# Shaping a minibinder against a periplasmic heavy metal sensor

The target was a periplasmic heavy metal sensor from Flavobacteriia, possibly a single domain of the full protein.

Target sequence: MKTRISLLLAALCLSSALFAQPSQERRDRLEAAKVAFISHEVGLTSEEAKVFWPVYDAYQAELRSIEKDPLHEIMKAKRDPKSLSDADALQLLKDLERTAEKREAIRKAYQKKFLDILPAHKVVAYLLAEKEFQRKLREKLEEGRQGGPGRPGPGGQGGRPGGRPGVHPGAPPALF

Starting binder, 65 residues: SDEDEELSEAEVEKLLAKILKAEAKGKKLSQKDQAAFTKLAKQGLLTPDQVKAFFKYFAKQMESD

Modelled complex:
Amino acid sequence: MKTRISLLLAALCLSSALFAQPSQERRDRLEAAKVAFISHEVGLTSEEAKVFWPVYDAYQAELRSIEKDPLHEIMKAKRDPKSLSDADALQLLKDLERTAEKREAIRKAYQKKFLDILPAHKVVAYLLAEKEFQRKLREKLEEGRQGGPGRPGPGGQGGRPGGRPGVHPGAPPALF
Amino acid sequence: SDEDEELSEAEVEKLLAKILKAEAKGKKLSQKDQAAFTKLAKQGLLTPDQVKAFFKYFAKQMESD
């Protein structure tokens, strides 16, 4: 009976929410959430949405074409970095620099394209919305691991707990 | 073109009814309905007010998930 098979598949999908939904379903759900979030926070009109999203999708596709970086390949292969020769390490550092230059060139090119289709204040709003969406996603993942600690809303406090990576060279990549 | 526009408007109305019901009853949208939202929003076929309903839905889902 198709109905009984459908109920079993629905139950399996609900169970997968605990460990990992299929990567495509999770990716699609996150995309829908991001589209809603960015559209609202930027205040995209219907006409602006028509031109914004093709440019955004092209930008993301170009970033994906270079997201394979040399450090990821080493971590995936589980190599001990202390076993690298200095020559191999120097080549790795050159490859990291080249990858960073490519990413920056893409970012600059697409910032120009976004400024061609949106007023500058909406381009800034887009940059902030992207950062905020990633922050919310990261917090949600951390809550799932720890049982969901609540955080106060943004306040005028300048004294955050020591956790700024201002002194660490491994700071997260620059925002768009 | 008139027929395509009429079907698009009907799609939007059906999807909005589903989001309002899901929001009111705390139910999740199907993957199909989420994909429909993504398509319509990217094509500029939703007004800002219609997008806002989905924004509220997804914001609430992230709080509860």

The site was a mostly helical surface running from the target's Glu25 to Asp57, together with a later helix around Lys140. The binder met it chiefly with its second and third helices. All structures and effects on binding here were computed, and none was tested experimentally. Each design was built on the best so far, the incumbent, and compared with it.

## 1. F37W, M62F and D65Q

The binder's Phe37 lay against the target's Ala32, Val35 and Ala36. Its Met62 rested on target Lys136 and made a backbone hydrogen bond to Lys140, which binder Asp65 grazed. With F37W, M62F and D65Q, the complex was predicted to be far less stable.

The binder shifted, Trp37 and Gln65 found no steady partner, and Phe62 kept only the Lys136 contact. Tryptophan may have been too bulky, but the combination obscured each swap's share.

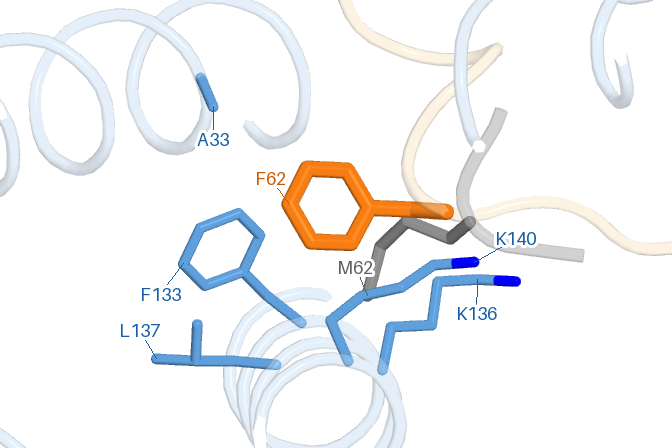
M62F near target Phe133, Lys136 and Lys140, with the old side chain gray, the new one orange and target residues blue. Dashes in these pictures mark polar contacts in a single prediction; a bond that most other predictions lack is treated as absent in the text.

## 2. Q34R, F54L and E63R

Binder Gln34 leaned on target Arg29, while binder Phe54 and Glu63 brushed target Ala36 and Lys140, respectively. Under Q34R, F54L and E63R, predicted affinity fell steeply.

Arg34 formed a salt bridge with target Glu25 but brought its positive charge close to Arg29. Leu54 still grazed Ala36, and Arg63 had no lasting contact. Binder Phe37 also left Ala32 and Val35. Repulsion and lost packing plausibly outweighed the new bridge.

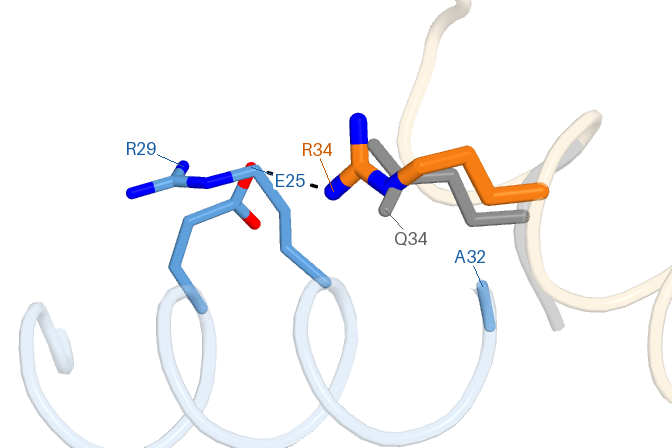
Q34R beside target Glu25, Arg29 and Ala32.

## 3. F55Q

Binder Phe55, in the third helix, sat against the target's Ala36, Phe37 and His40. The swap F55Q tended to leave modeled binding about where it was, and the incumbent stayed.

Gln55 touched the same residues, while binder Val51 picked up target Ser39 and His40, and binder Met62 reached target Phe133. The position apparently tolerated a polar side chain long enough to cover that surface.

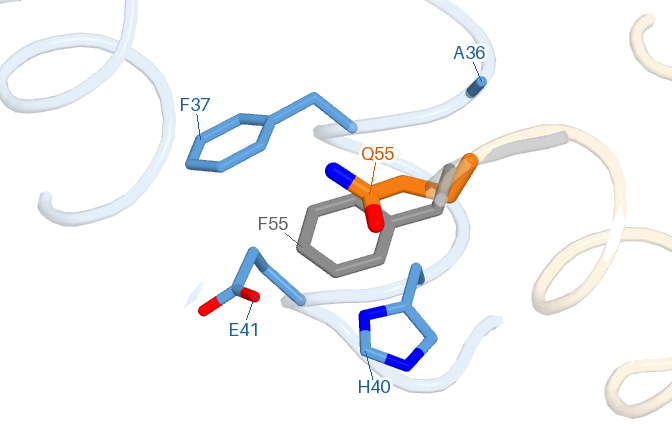
F55Q with target Ala36, Phe37, His40 and Glu41.

## 4. K42R

Binder Lys42, in the second helix, formed salt bridges with target Glu31 and Asp57 and lay along Val35 and Trp53. Once the binder acquired K42R, the modeled complex was less stable.

Arg42 kept all those partners, although binder Gln31 lost its hydrogen bond to target Asp28. The local contacts did not explain the decline. Perhaps arginine's broad, flat tip suited this spot less well than lysine's compact amine.

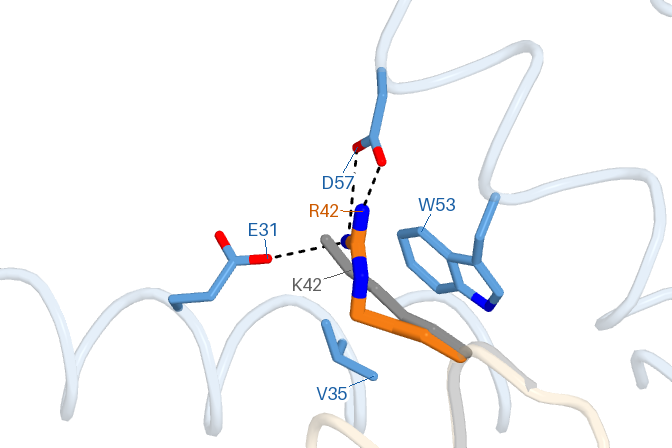
K42R among target Glu31, Val35, Trp53 and Asp57.

## 5. K52E, F54Q and F58Y

Along the binder's third helix, Lys52 rested on target His40, Phe54 skimmed Ala36, and Phe58 covered Ala32, Ala33 and Ala36. Under K52E, F54Q and F58Y, computed affinity dropped sharply.

Glu52 hydrogen-bonded to His40 and Gln54 settled on Ala36, but Tyr58 no longer reached Ala36, and binder Phe37 lost target Val35. Alanine side chains offer no hydrogen-bond partners, so bringing polar groups toward them may have been costly.

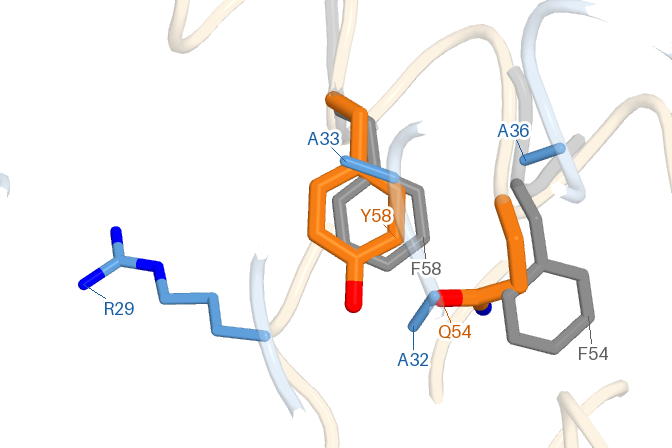
F58Y and F54Q near target Arg29, Ala32, Ala33 and Ala36.

## 6. F37S, F55Y and D65M

Binder Phe37 covered target Ala32, Val35 and Ala36; binder Phe55 met target Ala36, Phe37 and His40; and the terminal Asp65 grazed target Lys140. Together, F37S, F55Y and D65M were predicted to worsen binding greatly.

Ser37 held no steady contact, Tyr55 kept target Phe37 and His40 but lost Ala36, and Met65 only brushed Arg29 and Lys140. The likeliest culprit was the small, polar serine, which could not cover a hydrophobic patch as a phenyl ring had.

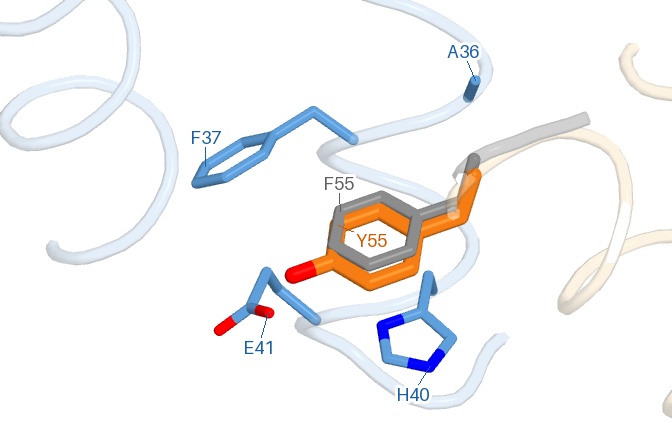
F55Y near target Ala36, Phe37, His40 and Glu41.

## 7. D65Y

Asp65, the binder's last residue, had only a glancing contact with target Lys140. With D65Y, the complex was expected to be less stable.

Tyr65 found no consistent partner, and nothing else changed noticeably at the interface, so the contacts explained little. Trading a soluble carboxylate for an aromatic ring with nowhere to settle may have contributed.

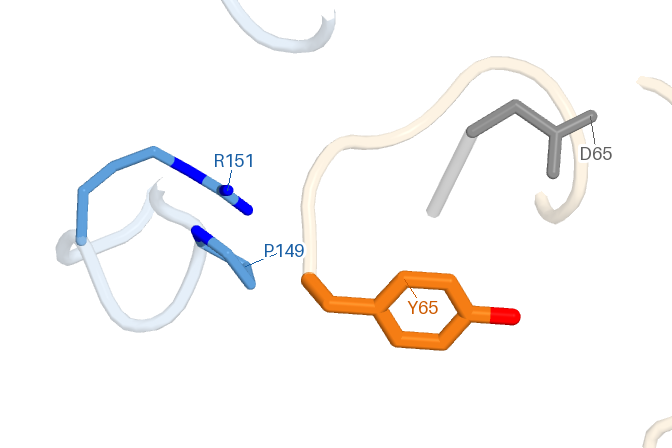
D65Y near target Pro149 and Arg151, with the old binder laid onto the new pose.

## 8. F55Y

Binder Phe55 still lay on the target's Ala36, Phe37 and His40. Under F55Y alone, predicted affinity rose, and this design became the incumbent.

Tyr55 preserved that packing and added a hydrogen bond to target Glu41. The likely advantage was a ring that stayed on the same surface while its hydroxyl reached a carboxylate at the edge. In design 6 the same swap had made no such bond, suggesting that its companions had disturbed the fit.

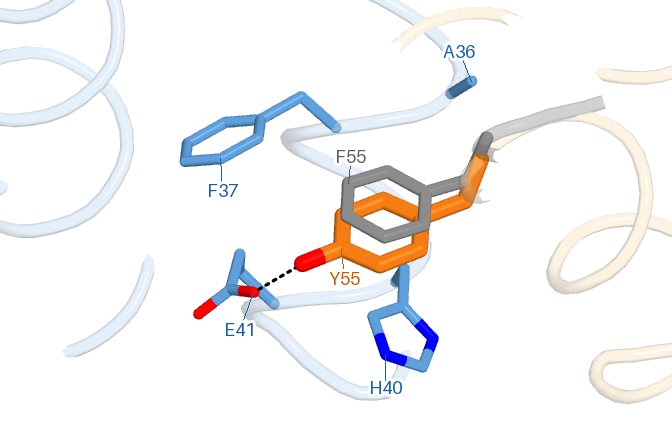
F55Y alongside target Ala36, Phe37, His40 and Glu41.

## 9. Q31R, M62H and D65W

In the incumbent, binder Gln31 touched target Glu25 and hydrogen-bonded to Asp28. Binder Met62 made its backbone bond to target Lys140, and binder Asp65 now paired with target Arg29. The swaps Q31R, M62H and D65W weakened modeled binding considerably.

Arg31 gained a salt bridge to Asp28, His62 kept the backbone bond, and Trp65 lay on target Leu30, Leu137 and Lys140. However, the binder shifted, and its Phe37 lost Ala32, Val35 and Ala36. Contacts at the periphery apparently could not repay that central loss.

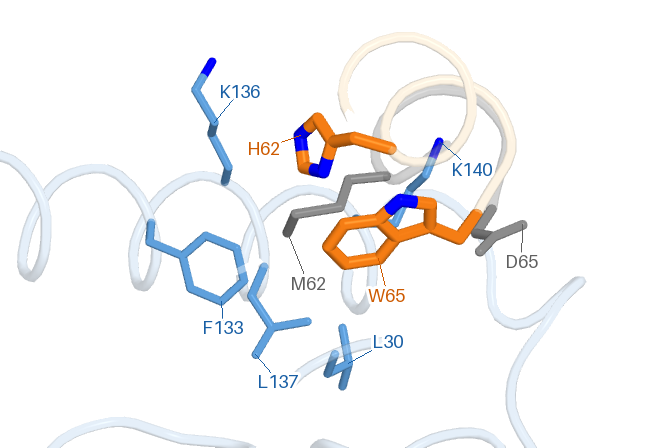
D65W and M62H near target Leu30, Phe133, Leu137 and Lys140, with the old binder laid onto the new pose.

## 10. K27E, Q34V and V51I

Binder Lys27, in a loop, had no steady target contact. Binder Gln34 leaned on target Arg29, and binder Val51 skimmed target Ala36 and Ser39. Once the binder carried K27E, Q34V and V51I, the computed complex was more stable, and this design became the incumbent, Tyr55 included.

Glu27 remained unengaged, Val34 stayed on Arg29, and Ile51 settled against Ser39 and His40. The backbone of binder Leu29 also gained a hydrogen bond to target Arg29. Isoleucine's extra carbon may have improved the fit, and removing a positive charge may have eased the approach to Arg29, but no swap could be credited individually.

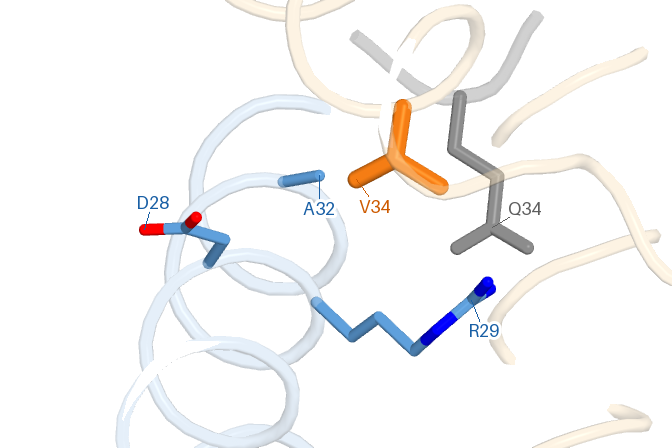
Q34V beside target Asp28, Arg29 and Ala32.

## 11. K42R, Y55F and Y57F

Binder Lys42 bridged target Glu31 and Asp57, binder Tyr55 hydrogen-bonded to target Glu41, and binder Tyr57 brushed target Arg29. Under K42R, Y55F and Y57F, predicted affinity moved far downward.

Arg42 retained the lysine's contacts. Phe55 kept its packing but lost the Glu41 bond, Phe57 had no steady partner, and binder Met62 left target Phe133. The result agreed with designs 4 and 8, which had favored lysine at 42 and tyrosine at 55.

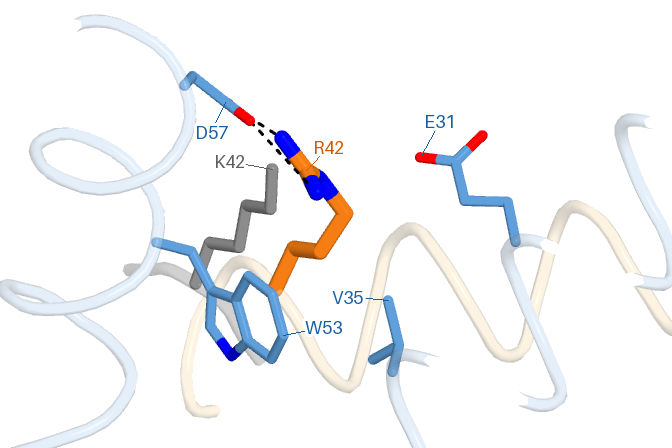
K42R with target Glu31, Val35, Trp53 and Asp57.

## 12. F58L, M62Y and D65W

Binder Phe58 now covered target Ala32 and Ala33. Binder Met62 rested on target Phe133 and bonded through its backbone to Lys140, which binder Asp65 grazed. In combination, F58L, M62Y and D65W made predicted binding much worse.

Leu58 kept the alanines, Tyr62 kept the backbone bond but lost Phe133, and Trp65 had no stable contact. Binder Phe37 again came off its patch. As in design 9, bulky rings near the binder's end may have unsettled packing farther away.

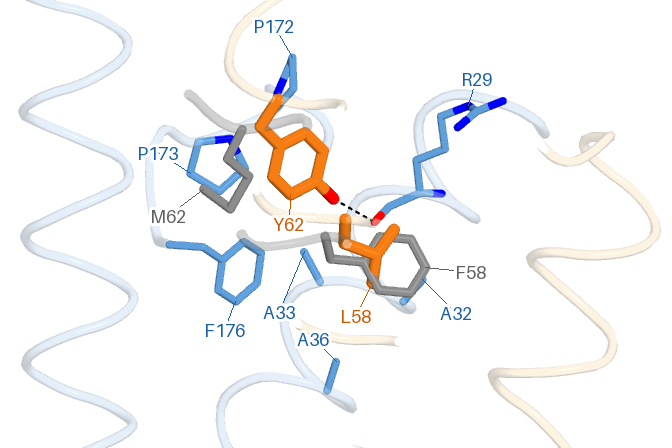
M62Y and F58L with target Arg29, Ala32, Ala33, Ala36, Pro172, Pro173 and Phe176.

## 13. F37W

Binder Phe37, in the second helix, lay over target Ala32, Val35 and Ala36. With F37W as the only swap, the modeled complex was far less stable.

Trp37 made no steady target contact. Binder Thr38 moved onto Ala32 and binder Phe54 onto Ala36, evidently without compensating. With serine also failing to engage in design 6, the patch seemed to need a hydrophobic group of about phenylalanine's size.

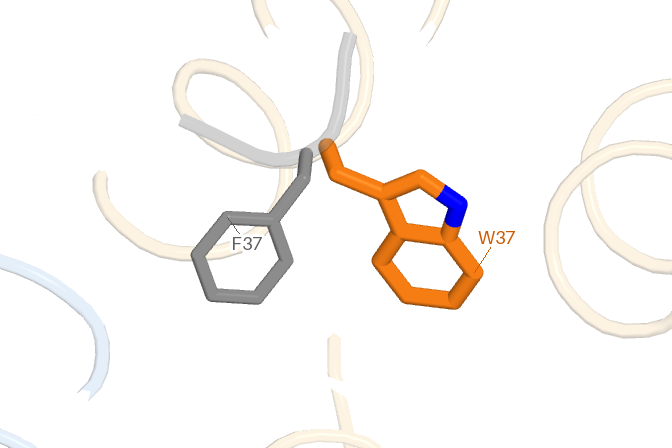
F37W, with the old binder laid onto the new pose.

## 14. D65M

Binder Asp65 just reached target Lys140. Under D65M, computed affinity hardly moved, and the incumbent stayed.

Met65 lay more fully against Lys140, without evident benefit. A flexible chain was perhaps easier to accommodate than the tyrosine of design 7. The neutral result also suggested that this swap had not driven the loss in design 6.

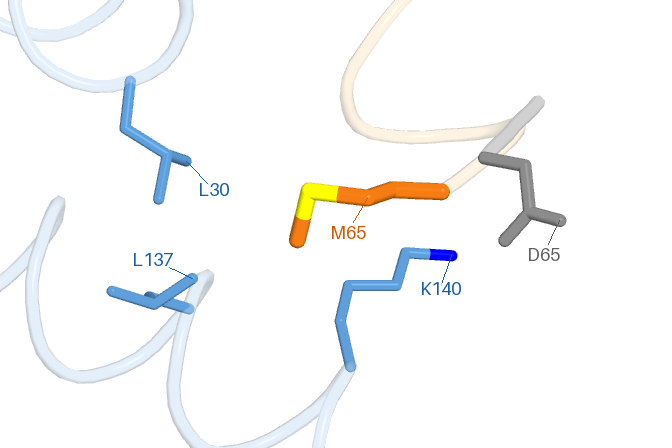
D65M near target Leu30, Leu137 and Lys140.

## 15. Q43R, G44E and F54Q

Binder Gln43 grazed target Lys50; binder Gly44, in the loop after the second helix, skimmed target Ser46, Ala49 and Lys50; and binder Phe54 brushed target Ala36. The swaps Q43R, G44E and F54Q were predicted to impair binding severely.

The binder could not be placed reliably, so no contacts could explain the result. Arginine near Lys50, a side chain crowding the glycine's turn, or loss of the Phe54 ring might each have contributed.

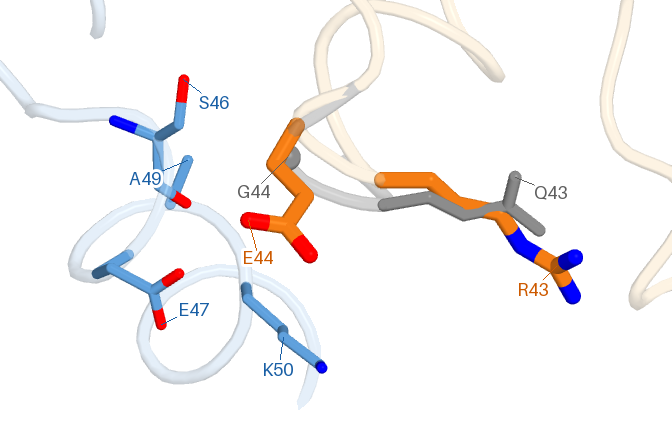
G44E and Q43R near target Ser46, Glu47, Ala49 and Lys50.

## What the target wanted

Design 10 was the best overall, carrying K27E, Q34V, V51I and F55Y. Its interface was modeled with confidence, and it was predicted to bind far better than the starting binder.

Final sequence: SDEDEELSEAEVEKLLAKILKAEAKGEKLSQKDVAAFTKLAKQGLLTPDQIKAFYKYFAKQMESD

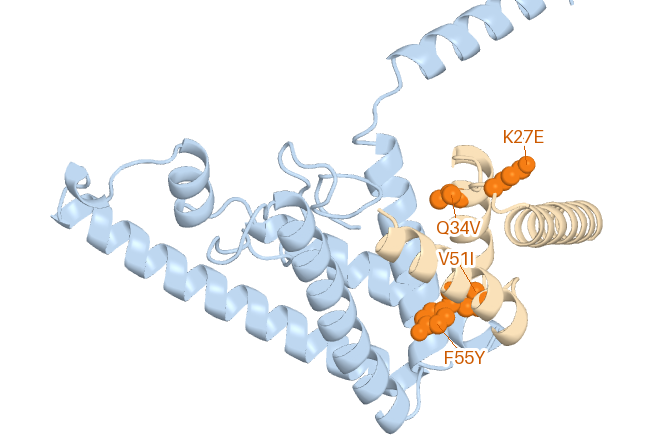
The whole final complex, with the target pale blue, the binder pale orange and side chains that differ from the start as orange spheres.

The predictions favored a hydrophobic center, with binder Phe37 on target Ala32, Val35 and Ala36, and binder Phe58 beside it on Ala32 and Ala33. They preferred lysine at binder position 42, between target Glu31 and Asp57, and tyrosine at 55, packing on target Ala36, Phe37 and His40 while bonding to Glu41.

Around that center, the best model placed binder Gln31 at target Asp28, Val34 on Arg29, Ile51 against Ser39 and His40, and Met62 on Phe133. Binder Glu27, Val34 and Ile51 were supported only as a set.

Single swaps argued against tryptophan at 37, arginine at 42 and tyrosine at 65. Combined swaps cast more tentative doubt on serine at 37, positive charge beside target Arg29, rings at 62, and replacing binder Gly44, Phe54 or Phe58. Above all, the predictions favored keeping the binder's Phe37 seated, since every design that loosened it fared far worse, whatever it gained elsewhere.